# Designing a nanobody against an Asp23/Gls24 family protein

The target is an Asp23/Gls24 family envelope stress response protein from Chloroflexota.

Target sequence: MASTVFSKKGVGDGVRIEVQDNIALIDLHLIFKQDVNIREVSRNVQQNVTRAIQETVGMDVAEVNVHIEDIDYSNPV

Starting nanobody, numbered sequentially along the chain: QVQLVESGGGLVQAGGSLRLSCAASGIDLVGYVRAWYRQDPGKQRALVARILVGGSTKYDDSVKGRFTISRDNAKNTVHLQMNSLKPEDTAVYYCNAANGRNKENYWGQGTQVTVSS

Predicted complex (target, then binder):
């Protein structure tokens, strides 16, 4: 079993990727603004990350977890 | 509350087809491994087919070429197209959504498939 961890600088937590048998398992740690559709945005991020791993790394993706770390109320609505 | 609801089971003659559907509420299946299992009396549930988030599929050898697993992320569903059915395909079929890293493992209540000769 191989593990690869990616971290994303900024407001949200990063992307964590674990590799098992050449298949990626992805954890996303996200911060959402209060005025977004969390379900829709989460789905889009999961699909985009999945596509990026497949196209850039050439690896299949088994699971994608989204962890909502916070909701940011400080920015314009 | 997470709920998986199967539909599409029933009685069919050998050589026929059925399409099983599973709709989820309370979770978004896009990040989950989706699968169909079967259970024979007195046995543990056995994997029939599964589809990964990235779209890769795996099938039990006994159903390859006859069954096709598919999904619809927009409708939050997973499906099993069952063609060229045989009496040995008779079982209760369960929808499963799993994410092992998050210790999530959800099951439907099962749907009976009966194939008569």
């Amino acid at each position: 079993m191989a593990s690869t961890v990616f971290s994303k600088k900024g407001v949200g937590d990063g992307v964590r990727i674990e590799v098992q048998d050449n298949i990626a398992l992805i954890d996303l740690h996200l911060i959402f603004k209060q005025d977004v559709n969390i379900r829709e945005v989460s789905r889009n991020v999961q699909q985009n990350v999945t596509r990026a791993i497949q196209e850039t790394v050439g690896m299949d993706v088994a699971e994608v977890n989204v962890h909502i770390e916070d909701i940011d109320y400080s920015n314009p609505v | 509350q997470v709920q998986l609801v199967e539909s599409g089971g029933g009685l069919v003659q050998a050589g026929g087809s059925l399409r099983l559907s599973c709709a989820a509420s309370g979770i978004d299946l896009v990040g989950y491994v989706r699968a169909w299992y079967r259970q024979d009396p007195g046995k543990q549930r056995a994997l029939v087919a599964r589809i990964l988030v990235g779209g890769s599929t795996k099938y039990d050898d006994s159903v390859k070429g006859r069954f096709t697993i598919s999904r619809d992320n927009a409708k939050n569903t997973v499906h099993l197209q069952m063609n060229s059915l045989k009496p040995e395909d008779t079982a209760v079929y369960y929808c499963n959504a799993a994410n092992g890293r998050n210790k999530e493992n959800y099951w439907g209540q099962g749907t009976q498939v009966t194939v008569s000769s």

All structures and outcomes here are computed predictions, not laboratory measurements.

## Variant 1

What happens with A to L at position 98 and G to I at position 100, both in the nanobody's CDR3?

Result: The pair is predicted to be damaging. Originally, A98 grazes target E63 and the backbone of G100 hydrogen-bonds to it. The variant has no reliable binding pose, so its contacts cannot be read and neither substitution can be singled out. The starting design remains the current lead.

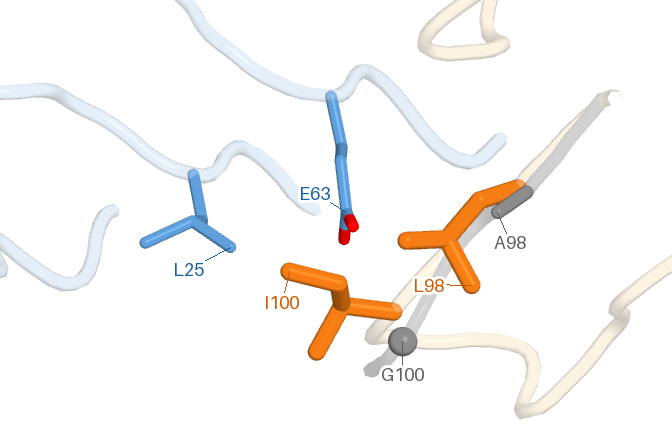
A to L at position 98 and G to I at position 100 near target L25 and E63, overlaid on the earlier pose, with old side chains gray, new ones orange and target residues blue. Only one of the repeated predictions is pictured each time, with dashes for its possible hydrogen bonds; a bond that most other predictions lack is treated as absent in the text.

## Variant 2

How does R to L at position 101, in CDR3, affect the design?

Result: This substitution is predicted to be severely damaging. Although near the like-charged target R16, the binder's R101 forms salt bridges with target E18 and D27, lies against L25 and hydrogen-bonds through its backbone to E63. Leucine cannot pair with the acidic residues, which probably explains why no dependable pose emerges.

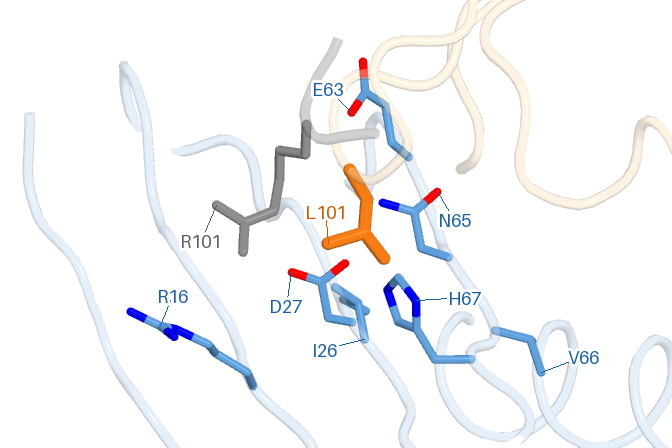
R to L at position 101, overlaid on the earlier pose near target R16, D27 and E63.

## Variant 3

What if R to L at position 101 is joined by G to Y at position 55, in CDR2?

Result: Severe damage is predicted, and the pose is uncertain. The binder's G55 has no consistent target contact to lose. The leucine substitution is enough to cause such damage alone, so all this shows about tyrosine is that it provides no rescue.

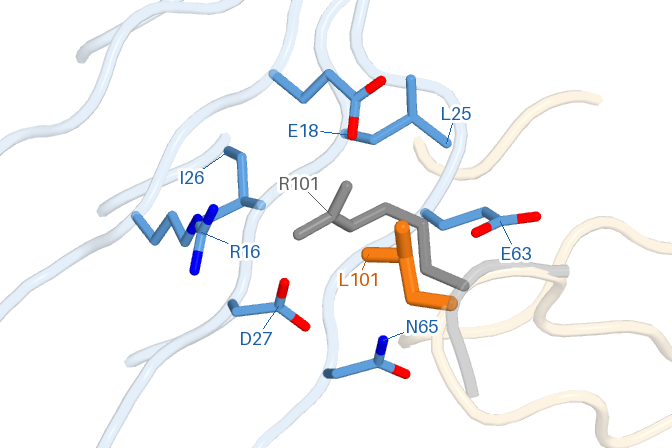
R to L at position 101, overlaid on the earlier pose near target E18, L25 and D27.

## Variant 4

What is the effect of R to S at position 101?

Result: Serine is predicted to be highly damaging, with no settled pose. It is polar, but short and uncharged, and cannot reproduce the salt bridges to target E18 and D27. The site appears to need arginine's charge, its reach or both.

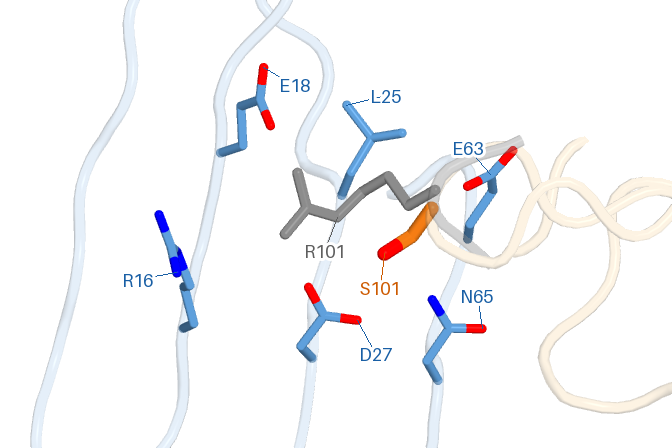
R to S at position 101, overlaid on the earlier pose near target R16, E18 and D27.

## Variant 5

How does the design respond to V to I at position 53, in CDR2?

Result: The change is predicted to be severely damaging. The binder's V53 nestles among target T50, V61, A62, E63 and V64, with backbone-to-backbone hydrogen bonds to V61 and A62. Isoleucine adds only one carbon, yet the variant cannot be placed reliably. The site may be too snug to accept it without straining those bonds.

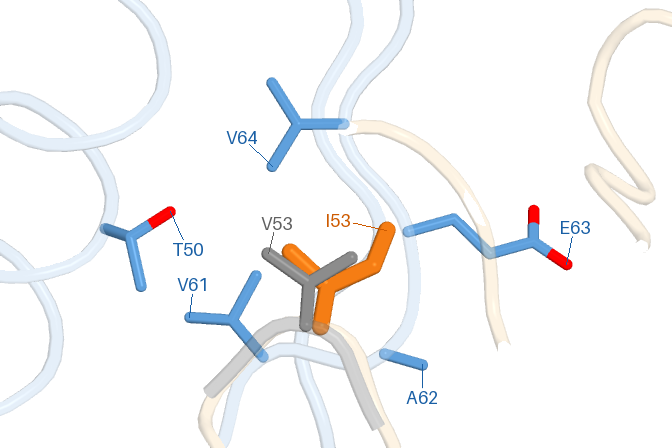
V to I at position 53, overlaid on the earlier pose near target T50, V61 and A62.

## Variant 6

What follows from V to T at position 30, in CDR1, with S to R at position 56, in CDR2?

Result: Together they are predicted to be very damaging, leaving no trustworthy pose. The binder's V30 rests against target R43, Q46 and Q47, while S56 hydrogen-bonds to target D60. Threonine's added polarity or arginine's bulk could be responsible.

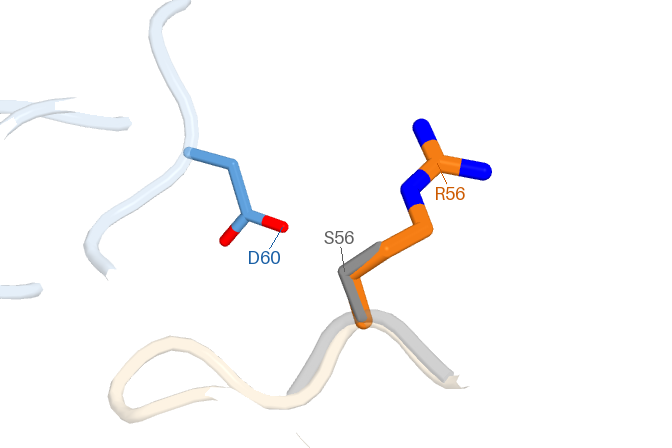
S to R at position 56, overlaid on the earlier pose near target D60.

## Variant 7

What about V to I at position 30 with R to F at position 101?

Result: This combination is predicted to be severely damaging, and its pose is unresolved. Phenylalanine cannot make the salt bridges to target E18 and D27, a likely cause given the other replacements of R101. How isoleucine suits the target helix at R43, Q46 and Q47 remains unknown.

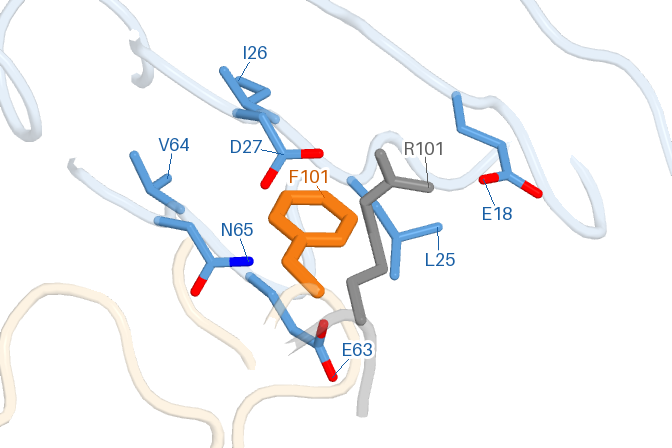
R to F at position 101, overlaid on the earlier pose near target E18, L25 and D27.

## Variant 8

How do G to T at position 31, in CDR1, and G to L at position 54, in CDR2, fare together?

Result: They are predicted to be damaging. The binder's G31 makes a backbone-to-backbone hydrogen bond with target V64, and the backbone of G54 bonds to target Q54 and V61. Side chains at either position might obstruct this close approach, but there is no credible pose to confirm it.

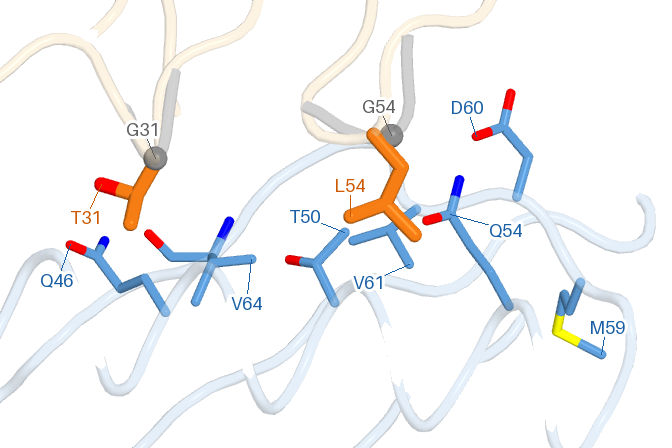
G to T at position 31 and G to L at position 54, overlaid on the earlier pose near target Q54, V61 and V64.

## Variant 9

What does G to P at position 100 do?

Result: Proline is predicted to be highly damaging, and no firm pose is found. The binder's G100 hydrogen-bonds to target E63 through its backbone. Proline lacks a backbone NH and restricts the loop's shape, either of which could disrupt that bond.

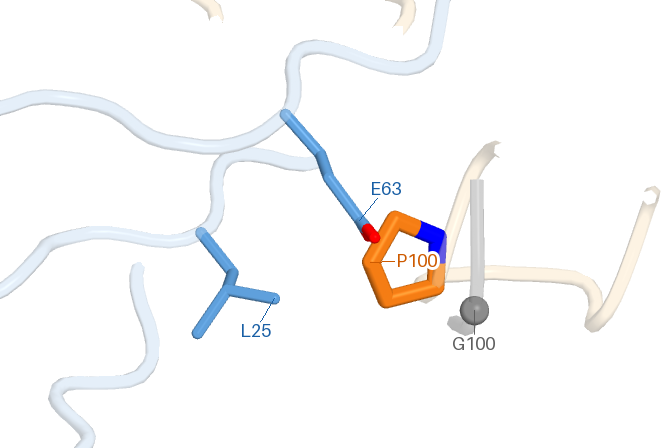
G to P at position 100, overlaid on the earlier pose near target L25 and E63.

## Variant 10

What is expected from S to Y at position 56 with G to D at position 100?

Result: The prediction is severe damage, with an indeterminate pose. The original residues hydrogen-bond to target D60 and E63, respectively. Aspartate would bring a negative charge near E63, so repulsion is plausible, although the bulky tyrosine could also contribute.

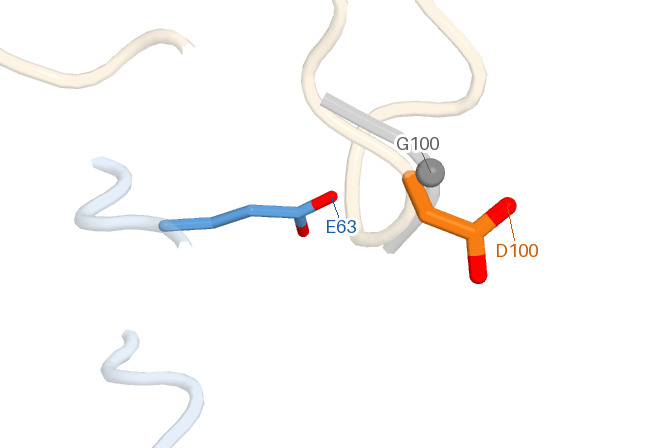
G to D at position 100, overlaid on the earlier pose near target E63.

## Variant 11

How does V to F at position 30 perform?

Result: Phenylalanine is predicted to be advantageous. It lies against the same target residues as valine, R43, Q46 and Q47. With no new partners, the gain may come from the larger ring covering more of their long side chains. This variant becomes the current lead.

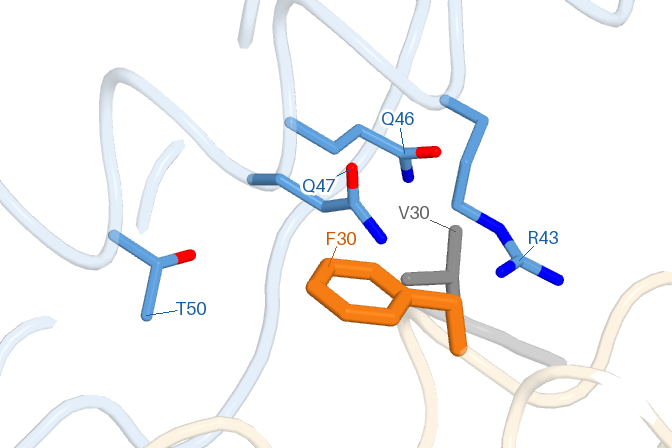
V to F at position 30, beside target R43, Q46, Q47 and T50.

## Variant 12

What happens with F to V at position 30 and N to Y at position 102, in CDR3?

Result: The pair is predicted to be damaging. Valine keeps contact with target R43 but loses Q46 and Q47. Y102 touches target N65 without the hydrogen bond that N102 makes in the current lead. The binder's N99 and R101 also stop packing against target E63 and L25, respectively. Undoing the previous gain probably contributes, and the current lead keeps F30.

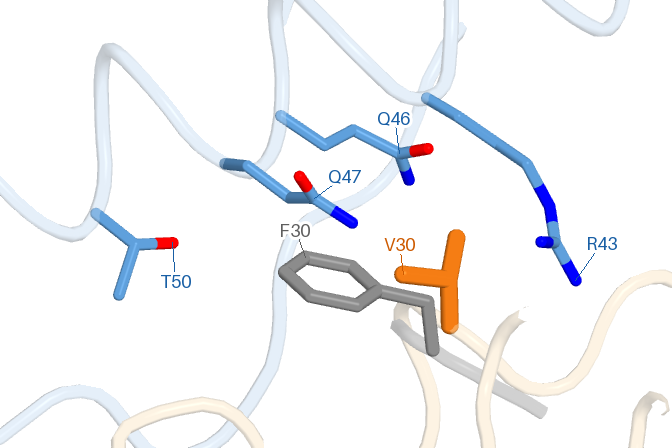
F to V at position 30, beside target R43, Q46, Q47 and T50.

## Variant 13

What comes of L to F at position 52 and G to F at position 54, both in CDR2?

Result: These substitutions are predicted to be severely damaging, and the binder has no convincing pose. Its L52 normally sits against target I23 and A62, while G54 bonds through its backbone to target Q54 and V61. Either ring could crowd this closely fitted loop.

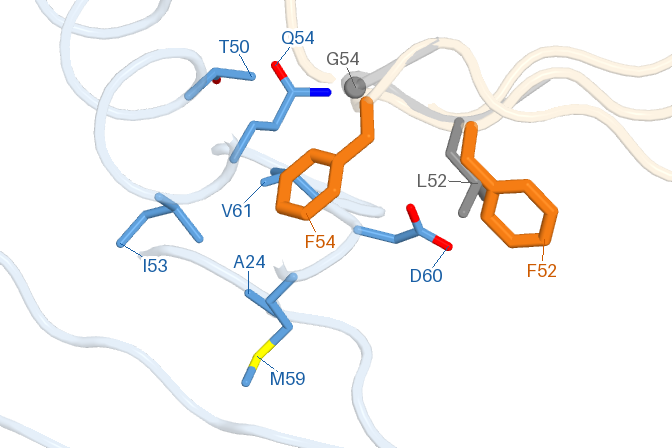
L to F at position 52 and G to F at position 54, overlaid on the earlier pose near target Q54, D60 and V61.

## Variant 14

How does G to I at position 100 combine with N to Y at position 102?

Result: The combination is predicted to be advantageous. I100 keeps the backbone hydrogen bond to target E63 and adds hydrophobic contact with target L25. Y102 gives up asparagine's hydrogen bond to target N65, but lies across D27, N65 and H67 and hydrogen-bonds to D27 and H67. These additions seem to outweigh lost packing between binder N99 and target E63, and between binder R101 and target L25.

Each substitution appeared earlier in a damaging pair, so a pair's outcome is no verdict on its members. Both join F30 in the current lead.

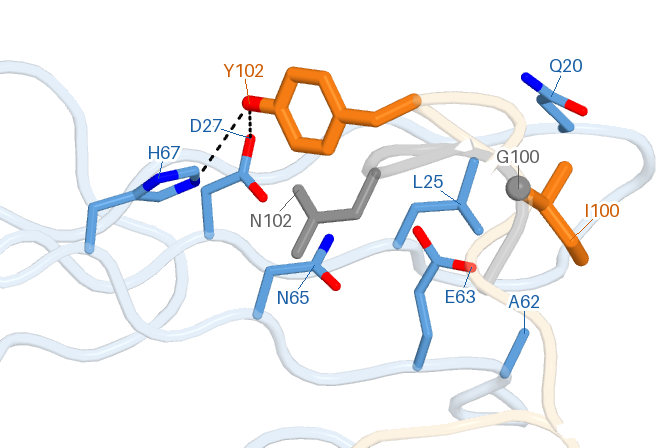
G to I at position 100 and N to Y at position 102, beside target L25, D27, E63, N65 and H67.

## Variant 15

What is the effect of D to W at position 28, in CDR1, with A to N at position 98?

Result: This variant is predicted to be damaging. Tryptophan trades the salt bridge with target R43 for packing against R43, Q46 and Q47. The binder's F30 and framework residue N73 both lose their contacts with R43, and N98 lacks alanine's slight contact with target E63. Binder S56 regains its hydrogen bond to target D60, apparently too little compensation. The disruption around R43 is a plausible cause, though the substitutions are not tested separately.

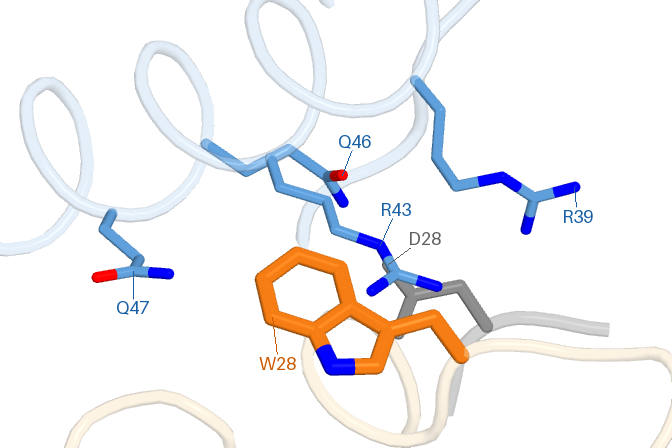
D to W at position 28, beside target R39, R43, Q46 and Q47.

## Variant 16

What about F to L at position 30 with Y to K at position 32, both in CDR1?

Result: Together they are predicted to be advantageous. Leucine retains contact with target R43, Q46 and Q47, and lysine only brushes target A62, as tyrosine did. The binder's R101 loses packing against target D27 but keeps the salt bridge. The contacts do not explain the gain or show which substitution supplies it. Both are carried into the current lead.

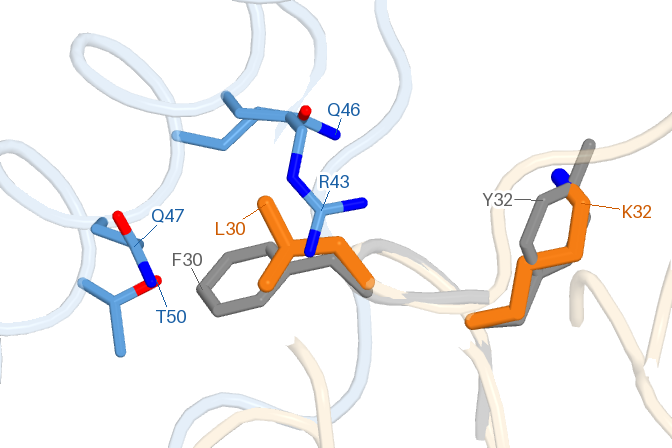
F to L at position 30 and Y to K at position 32, with target R43, Q46, Q47 and T50.

## Variant 17

How do G to Q at position 31 and L to F at position 52 affect the design?

Result: They are predicted to be highly damaging. Q31 hydrogen-bonds to the backbone of target V66, replacing glycine's backbone bond with V64. F52 still touches target A62 but loses I23. The binder's L30, V33 and V53 also lose contact with target Q47, A62 and T50, respectively, suggesting that the added bulk unseats both loops.

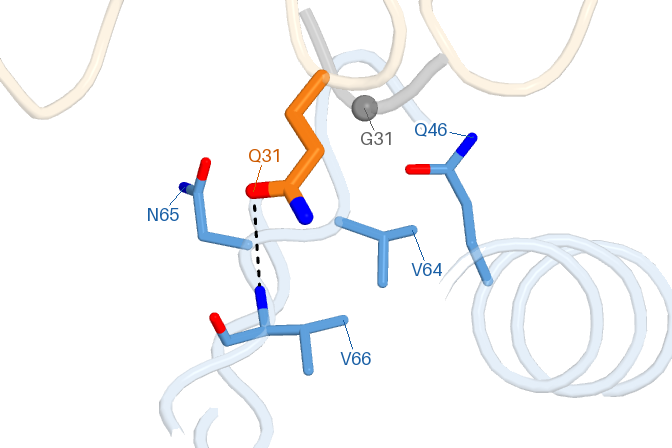
G to Q at position 31, beside target Q46, V64, N65 and V66.

## Variant 18

What follows from L to F at position 30 with G to L at position 54?

Result: The pair is predicted to be severely damaging, with no reliable pose. Phenylalanine fitted against target R43, Q46 and Q47 in earlier leads. Suspicion therefore falls on leucine at position 54, which may disturb the backbone bonds to target Q54 and V61, though it is never tested alone.

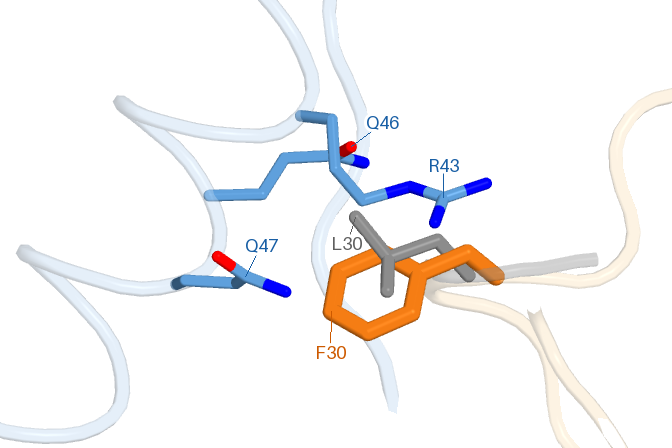
L to F at position 30, overlaid on the earlier pose near target R43, Q46 and Q47.

## What the predictions favor

Variant 16 is the best design overall. It carries L30, K32, I100 and Y102, has a confidently modelled interface and is predicted to be far better than the start.

Final sequence: QVQLVESGGGLVQAGGSLRLSCAASGIDLLGKVRAWYRQDPGKQRALVARILVGGSTKYDDSVKGRFTISRDNAKNTVHLQMNSLKPEDTAVYYCNAANIRYKENYWGQGTQVTVSS

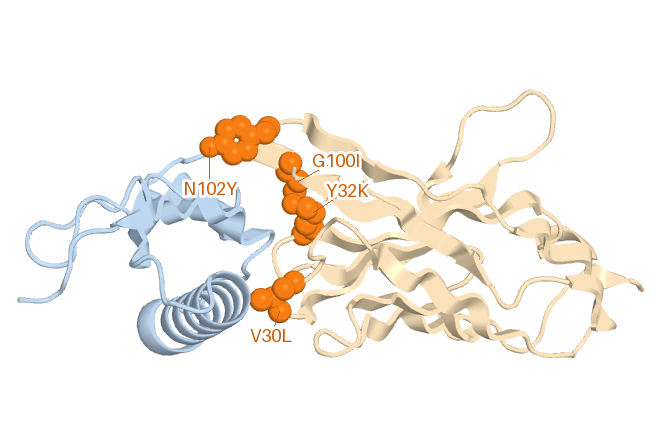
The whole final complex, with the target pale blue, the binder pale orange and side chains that differ from the start as orange spheres.

In CDR1, the predictions favor a sizeable hydrophobic residue, leucine or phenylalanine, at position 30 against the target helix at R43, Q46 and Q47. They also favor keeping the acidic D28 paired with target R43, and G31 for backbone bonding to target V64. K32 accompanies a gain, but its role is unclear.

In CDR2, they favor the original close fit: L52 against target I23 and A62, with V53 and G54 bonding to the target backbone around V61. Even isoleucine at position 53 is predicted to be damaging, as is every pair that enlarges position 31, 52 or 54.

In CDR3, they favor the long, positive R101 for target E18 and D27, flanked by hydrophobic I100 on target L25 and aromatic, hydrogen-bonding Y102 at target D27 and H67. They argue against uncharged replacements at position 101, proline at position 100 and, less certainly, an acidic residue there beside target E63.